The target is a YtkA-like domain-containing protein from Actinomycetota: MKRLVPLVAAVAALLSAGSAQAVPSGCWATVGLSSLPTGLEAGRPWLVTVRVLQHGRTPLADAKPEIRIRKAAGRVTVFRGRPTAAVGSYSFRVVFPAAGRWTFTVYDGFVPNCAAEHTFKPVMVAPADLAP

The starting binder is a nanobody, numbered sequentially along its chain: QVQLVETGGGLVQPGGSLRLSCAASGFTFSSAHHGWARQVPGKGLEWVSYIDTGGKTYYQDSVKGRFTISRDNAKSTVYLQMNSLKPEDTAVYYCATDYFDSSTGKLKVSWGQGTQVTVSS

The predicted pose of the binder on its target:
Amino acid sequence: MKRLVPLVAAVAALLSAGSAQAVPSGCWATVGLSSLPTGLEAGRPWLVTVRVLQHGRTPLADAKPEIRIRKAAGRVTVFRGRPTAAVGSYSFRVVFPAAGRWTFTVYDGFVPNCAAEHTFKPVMVAPADLAP
Amino acid sequence: QVQLVETGGGLVQPGGSLRLSCAASGFTFSSAHHGWARQVPGKGLEWVSYIDTGGKTYYQDSVKGRFTISRDNAKSTVYLQMNSLKPEDTAVYYCATDYFDSSTGKLKVSWGQGTQVTVSS
Repeated sequence: MKRLVPLVAAVAALLSAGSAQAVPSGCWATVGLSSLPTGLEAGRPWLVTVRVLQHGRTPLADAKPEIRIRKAAGRVTVFRGRPTAAVGSYSFRVVFPAAGRWTFTVYDGFVPNCAAEHTFKPVMVAPADLAP
Repeated sequence: QVQLVETGGGLVQPGGSLRLSCAASGFTFSSAHHGWARQVPGKGLEWVSYIDTGGKTYYQDSVKGRFTISRDNAKSTVYLQMNSLKPEDTAVYYCATDYFDSSTGKLKVSWGQGTQVTVSS
């Protein structure tokens, strides 16, 4: 069942000079990845499962997680997760279309206004294999 | 620009201890949740521990009782004390910070570069 999450923390942001808005204590999820995108070639799929847990414990059955990739200042390409038989786990097929340095982020898809974008270190994608 | 820099990794024998530190900048440290994740060799990324803005701590079951997360808001630093280390704790450990990005109005999580912990005889 979906949980009601109070979203009042944004009110304090109106006076943001010198003060940061505190992150609500009930409004965060962890993401786990079955693998990291290392050793990939352009055009080769990265198959990965993302596990979304509220407070690192409770699987989120209704999350809509995304993996988002971007090269430099280029367009963001979005991959959407498909639920698996394991509650809170979502499968992805991610393709980096070109070689080079890519950023990737995981949007955890927790309830609206609590969902966060998890930014990871850049990935180096090799050119497609030029086999003889 | 948010920066997270981990230190304190290294080689240690089983049963030993290490203390990881994560120096943070580019956001209001006291208003954020902080945590640690790890990448075990040949495996994916898993969370290890979190500490919220109120100081409440959370641990994955495999480290509970052995690892302790803490935060020092005055130094903008989060720590992970790792005791009774086992070979299965061998991993790259990443600091993570869950903060409110005032420029976009959205919650974001940023990750550090990682520090290697190797538990081996």

All structures and changes in binding described here are computed predictions, not measurements.

The first variant changes histidine 33 to tyrosine in the binder's CDR1. The histidine rests against target Val23 and Trp28 and hydrogen-bonds to the backbone of target Pro24. The variant ranks worse, so the starting design remains the parent, the best design so far. No reliable pose emerges; perhaps the larger ring does not fit these surroundings.

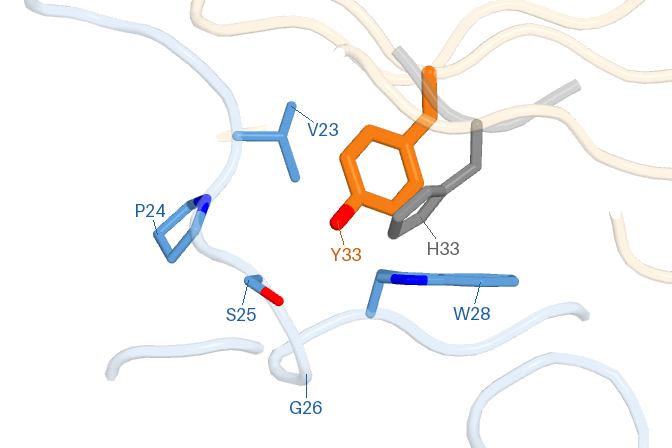
Histidine 33 (gray) to tyrosine (orange), with target residues including Val23, Pro24 and Trp28 in blue. Throughout, dashed lines are the polar contacts of just the one model drawn; the text follows the consensus of the predictions, so the two can differ.

In CDR3, tyrosine 99 to leucine replaces a ring that only grazes target Val23. The result is a poorer predicted binder and is dropped. It cannot be placed with confidence, which suggests that the ring may support the binder's own loop.

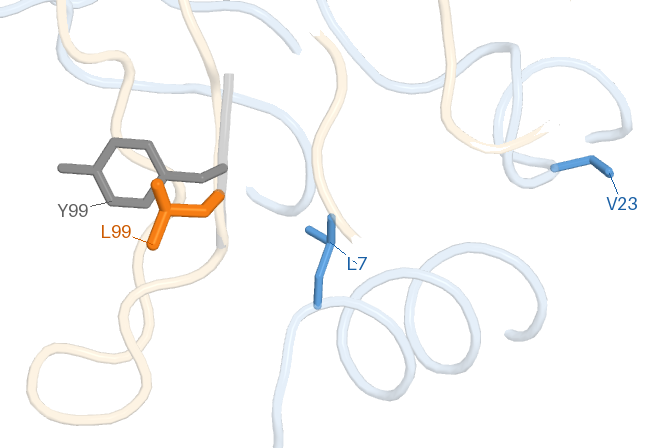
Tyrosine 99 to leucine, with target Leu7 and Val23.

Two CDR1 substitutions come together, threonine 28 to serine and serine 31 to arginine. The threonine touches target Ala20, while Ser31 touches target Ala22 and shares a backbone hydrogen bond with target Val23. The modelled interface improves, and this variant becomes the parent. Ser28 makes no lasting contact, but Arg31 keeps the backbone bond, lies along target Ala20, Gln21 and Ala22, and hydrogen-bonds to the Ala20 backbone. Arginine's reach is a plausible explanation, although neither substitution is tested alone.

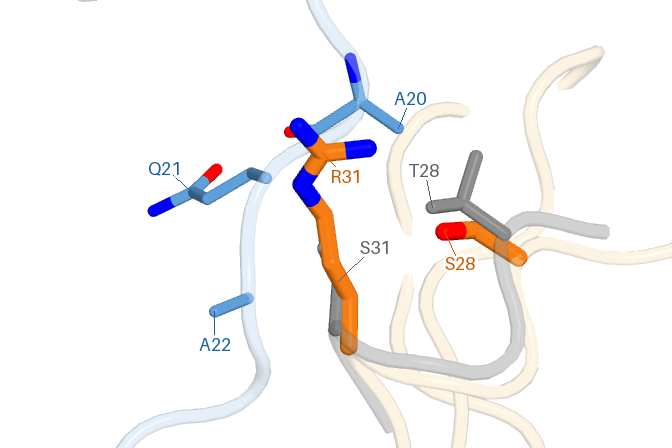
Serine 31 to arginine and threonine 28 to serine, with target Ala20, Gln21 and Ala22.

The next variant pairs threonine 53 to lysine in CDR2 with leucine 107 to glutamine in CDR3. The threonine hydrogen-bonds to the backbone of target Val23; the leucine sits against target Val23, Cys114 and Ala116 and pairs its backbone with Glu117. This combination ranks worse, and the parent stays. Lys53 has no stable partner, Gln107 retains only target Ala116 and the backbone bond, and binder Arg31 loses target Ala20 and Ala22. Gains elsewhere, including a salt bridge from binder Lys106 to target Glu117, apparently cannot offset the lost hydrogen bonding and nonpolar contact.

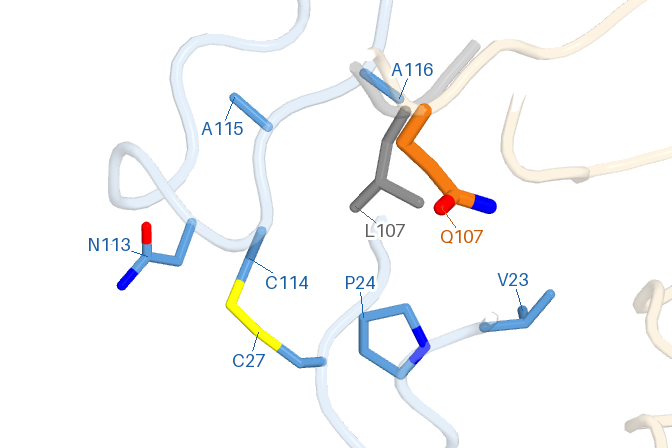
Leucine 107 to glutamine, with target residues including Val23, Cys114 and Ala116.

Histidine 33 to tyrosine returns, now with phenylalanine 100 to arginine and lysine 108 to leucine in CDR3. On the target, the histidine meets Val23, Pro24 and Trp28, the phenylalanine covers Gln21 through Pro24, and the lysine brushes Ala116 and Glu117. The variant is a far poorer predicted binder and is discarded. With no dependable pose, contacts cannot show which substitution is responsible.

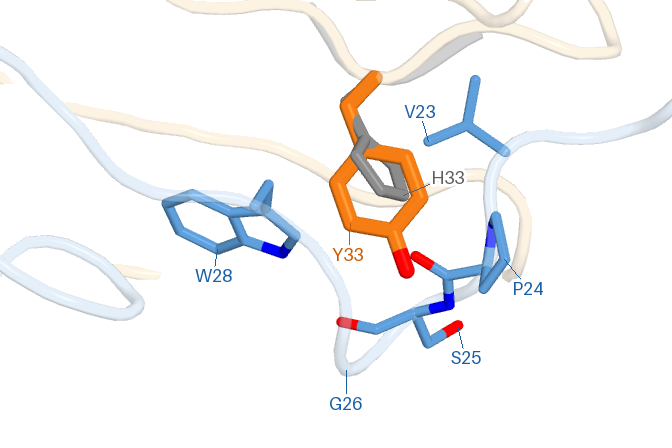
Histidine 33 to tyrosine, with the variant laid onto the parent's pose beside target Val23, Pro24 and Trp28.

A related variant combines histidine 33 to tyrosine and phenylalanine 100 to arginine with aspartate 98 to glycine in CDR3. The histidine and phenylalanine both meet target Val23 and Pro24, and the aspartate lightly touches target Val23, Cys27, Trp28 and Ala116. This set ranks better and is carried forward. Tyr33 lies against target Val23 and Trp28, Arg100 hydrogen-bonds to the backbone of target Asn113, and Gly98 grazes target Val23, while binder Arg31 loses target Ala20. Since Tyr33 fared badly in both variants that kept Asp98, glycine may make room for its ring.

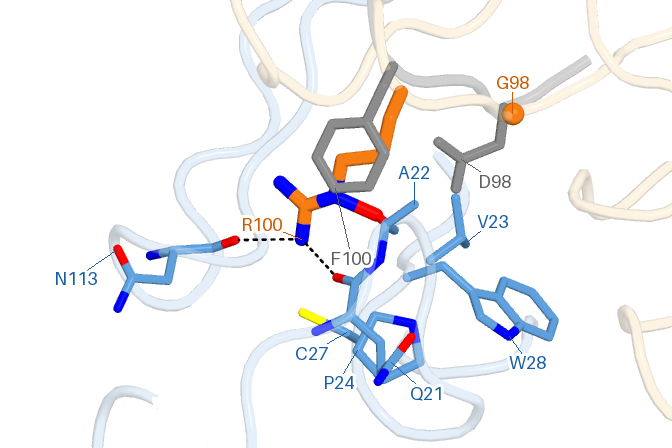
Phenylalanine 100 to arginine and aspartate 98 to glycine, with target residues including Val23, Trp28 and Asn113.

Lysine 108 to leucine is now tried alone, at a position in faint contact with target Ala116 and Glu117. The ranking is essentially unchanged, and the parent keeps its lysine. Leu108 leans on target Glu117, binder Lys106 forms a salt bridge to that glutamate, and binder Arg31 regains its bond to target Ala20. Added contacts evidently need not improve a design.

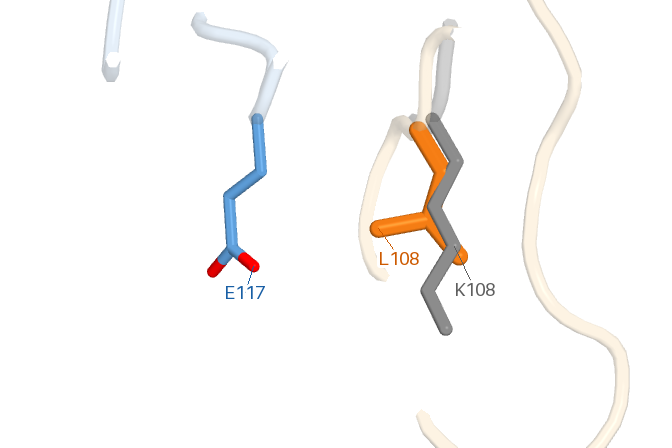
Lysine 108 to leucine, with target Glu117.

Tyrosine 99 to phenylalanine removes the hydroxyl from the residue that skims target Val23. Predicted binding stays about level, so the parent stands. The light contact persists. Set beside the leucine result, this suggests that the aromatic ring matters and the hydroxyl is dispensable.

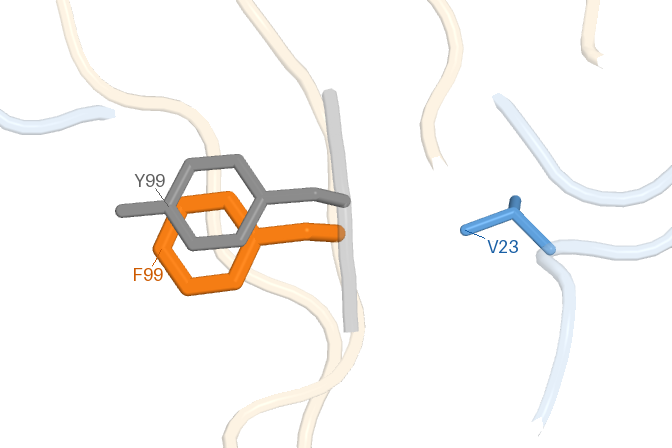
Tyrosine 99 to phenylalanine, with target Val23.

Arginine 31 to glutamine alters a residue that, in this parent, only just reaches target Val23. The variant ranks about the same and is not adopted. Gln31 contacts target Gln21 and Ala22 and bonds backbone to backbone with Val23, so a positive charge seems unnecessary here.

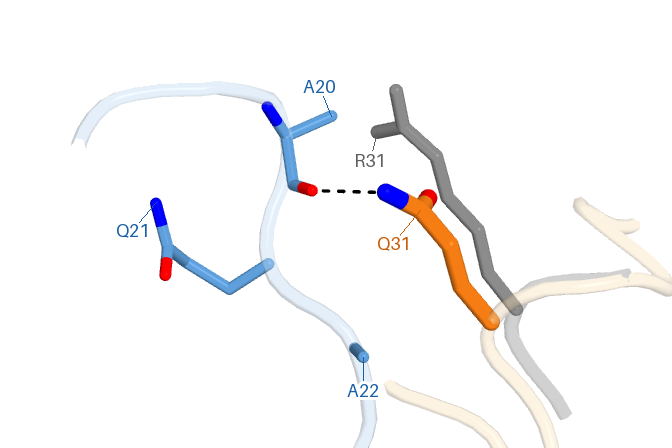
Arginine 31 to glutamine, with target Ala20, Gln21 and Ala22.

Glycine 98 to glutamate comes with leucine 107 to valine. The glycine hardly meets target Val23, whereas the leucine nestles against target Val23, Cys114 and Ala116. The modelled interface deteriorates sharply, and both are rejected. No trustworthy pose is found. Glutamate might crowd binder Tyr33, and valine might fall short of the nonpolar patch, but their effects cannot be separated.

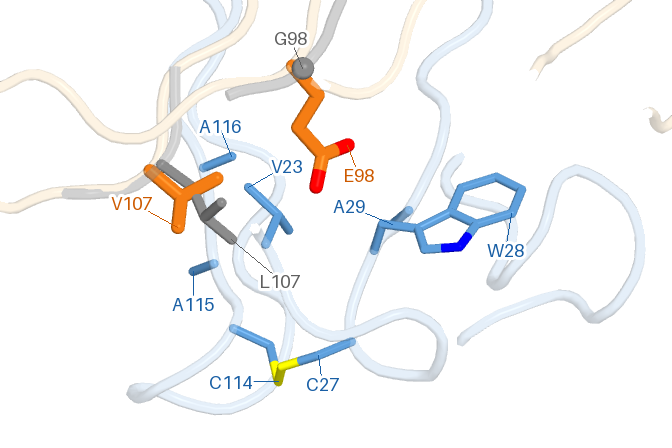
Leucine 107 to valine and glycine 98 to glutamate, with target residues including Val23, Trp28 and Ala116.

Valine 109 to isoleucine enlarges a CDR3 residue that touches target His118 and pairs its backbone with Glu117 and Thr119 in the same target strand. The variant ranks far worse, and valine stays. Ile109 preserves those interactions, and binder Trp111 even gains a backbone bond to target Thr119, so the contacts do not explain the loss.

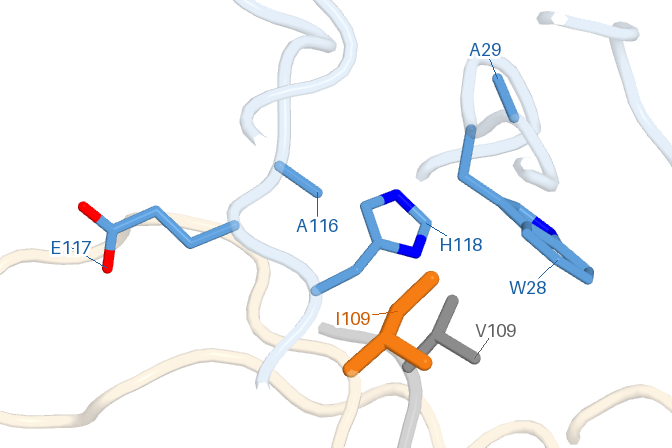
Valine 109 to isoleucine, with target residues including Ala116, Glu117 and His118.

In CDR2, glycine 54 to aspartate adds a side chain where there is no persistent target contact. This is a better predicted binder and becomes the parent. Asp54 itself only brushes target Ser25, but binder Asp52 now settles against target Ser25 and Trp28 and hydrogen-bonds to the tryptophan. The benefit may be indirect, arising from how the loop sits.

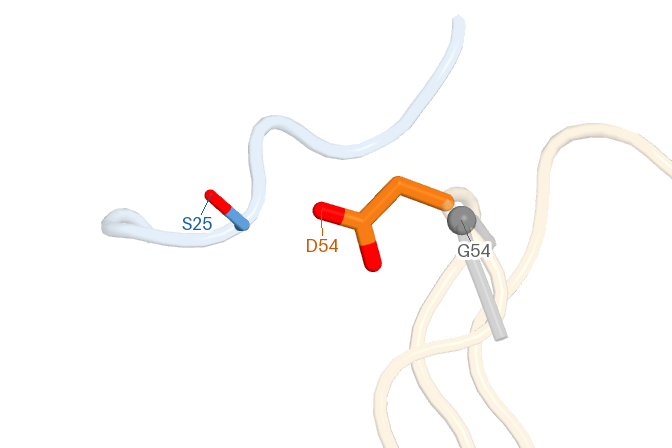
Glycine 54 to aspartate, with target Ser25.

Arginine 31 to valine is combined with tyrosine 99 to glutamate. The arginine now lies along target Gln21 and Ala22 and bonds to the backbones of Ala20 and Val23; the tyrosine grazes target Val23. The pair ranks worse and is set aside. Val31 loses only the Ala20 bond, Glu99 keeps the faint contact, and binder Asp52 and Asp54 gain hydrogen bonds to target Ser25. A cost for removing the ring at 99 would fit the earlier variants, though valine may contribute.

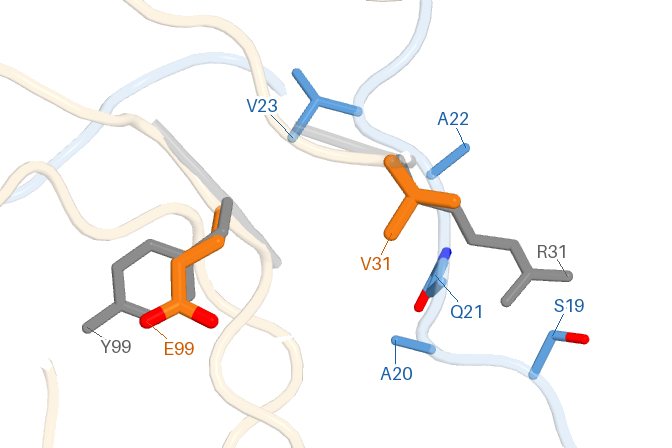
Arginine 31 to valine and tyrosine 99 to glutamate, with target Ser19 through Val23.

Aspartate 52 to leucine replaces the CDR2 residue that touches target Ser25 and hydrogen-bonds to target Trp28. The modelled interface deteriorates greatly, leaving the parent in place. Leu52 still meets the tryptophan, but its side chain cannot hydrogen-bond, and binder Tyr58 loses its bond to target His55. These polar interactions probably outweigh the new contacts of binder Trp111 with target His118 and Thr119.

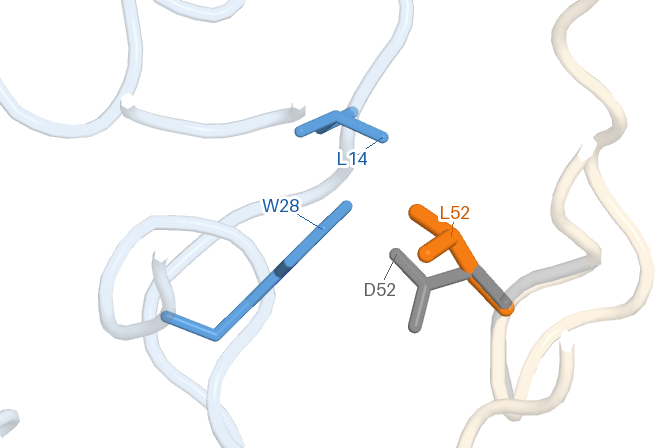
Aspartate 52 to leucine, with the parent laid onto the variant's pose beside target Leu14 and Trp28.

Tyrosine 50 to lysine in CDR2 accompanies another use of valine 109 to isoleucine. The tyrosine rests on target Trp28 and Thr30, and the valine runs along target Glu117 to Thr119. The variant is a poorer predicted binder and is not kept. Ile109 adds target Ala116, but Lys50 loses target Thr30 and binder Tyr58 loses target His55. Binder Asp52 bonds to the target Gly26 backbone and no longer lies against Trp28. A disturbed CDR2 surface could be the cause, but isoleucine was already unfavorable alone.

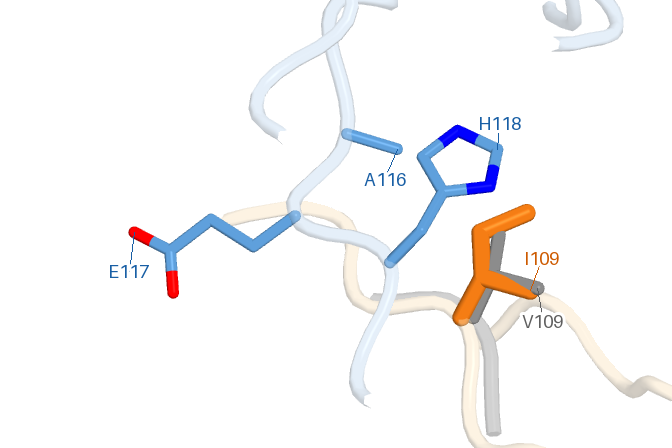
Valine 109 to isoleucine, with target Ala116, Glu117 and His118.

The best design overall carries threonine 28 to serine, serine 31 to arginine, histidine 33 to tyrosine, glycine 54 to aspartate, aspartate 98 to glycine and phenylalanine 100 to arginine. It ranks far better than the start, and its interface is predicted with confidence.

Its sequence is: QVQLVETGGGLVQPGGSLRLSCAASGFSFSRAYHGWARQVPGKGLEWVSYIDTDGKTYYQDSVKGRFTISRDNAKSTVYLQMNSLKPEDTAVYYCATGYRDSSTGKLKVSWGQGTQVTVSS

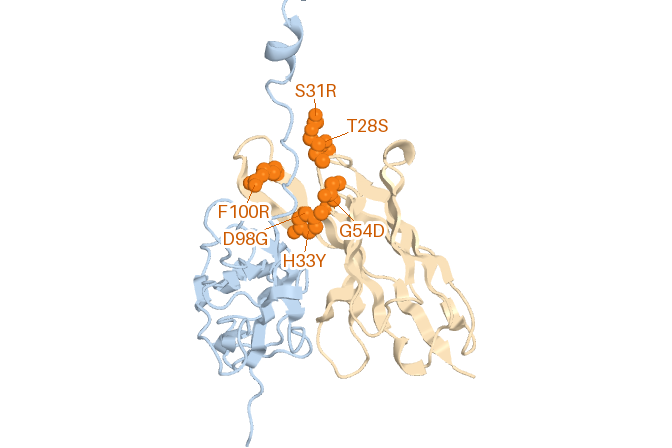
The whole complex, with the target pale blue, the binder pale orange and side chains that differ from the start as orange spheres.

The predictions favor a binder that surrounds target Val23 and Trp28 while pairing its CDR3 backbone with the target strand from Glu117 to Thr119. The binder's aromatic Tyr33, Tyr50 and Tyr58 gather around that tryptophan, and its small polar Asp52 and Thr53 supply hydrogen bonds, with aspartate preferred to glycine at 54. Nonpolar Leu107 and Val109 carry the strand pairing. Binder position 31 suits a long polar side chain, arginine or glutamine, and position 99 an aromatic ring. Tyr33 is favored only in company with Gly98 and Arg100. Framework residues Gln39, Gly44, Leu45, Trp47 and Trp111 extend the interface to target Leu33, Ser34, Leu36, Gly56 and Phe120, though their preferences are untested.

On the binder, the predictions disfavor leucine at 52 or 99, isoleucine at 109, and tyrosine at 33 while Asp98 remains. Lysine at 50 or 53, valine at 31, glutamate at 98 or 99, and glutamine or valine at 107 also warrant caution, although each appears only alongside another substitution.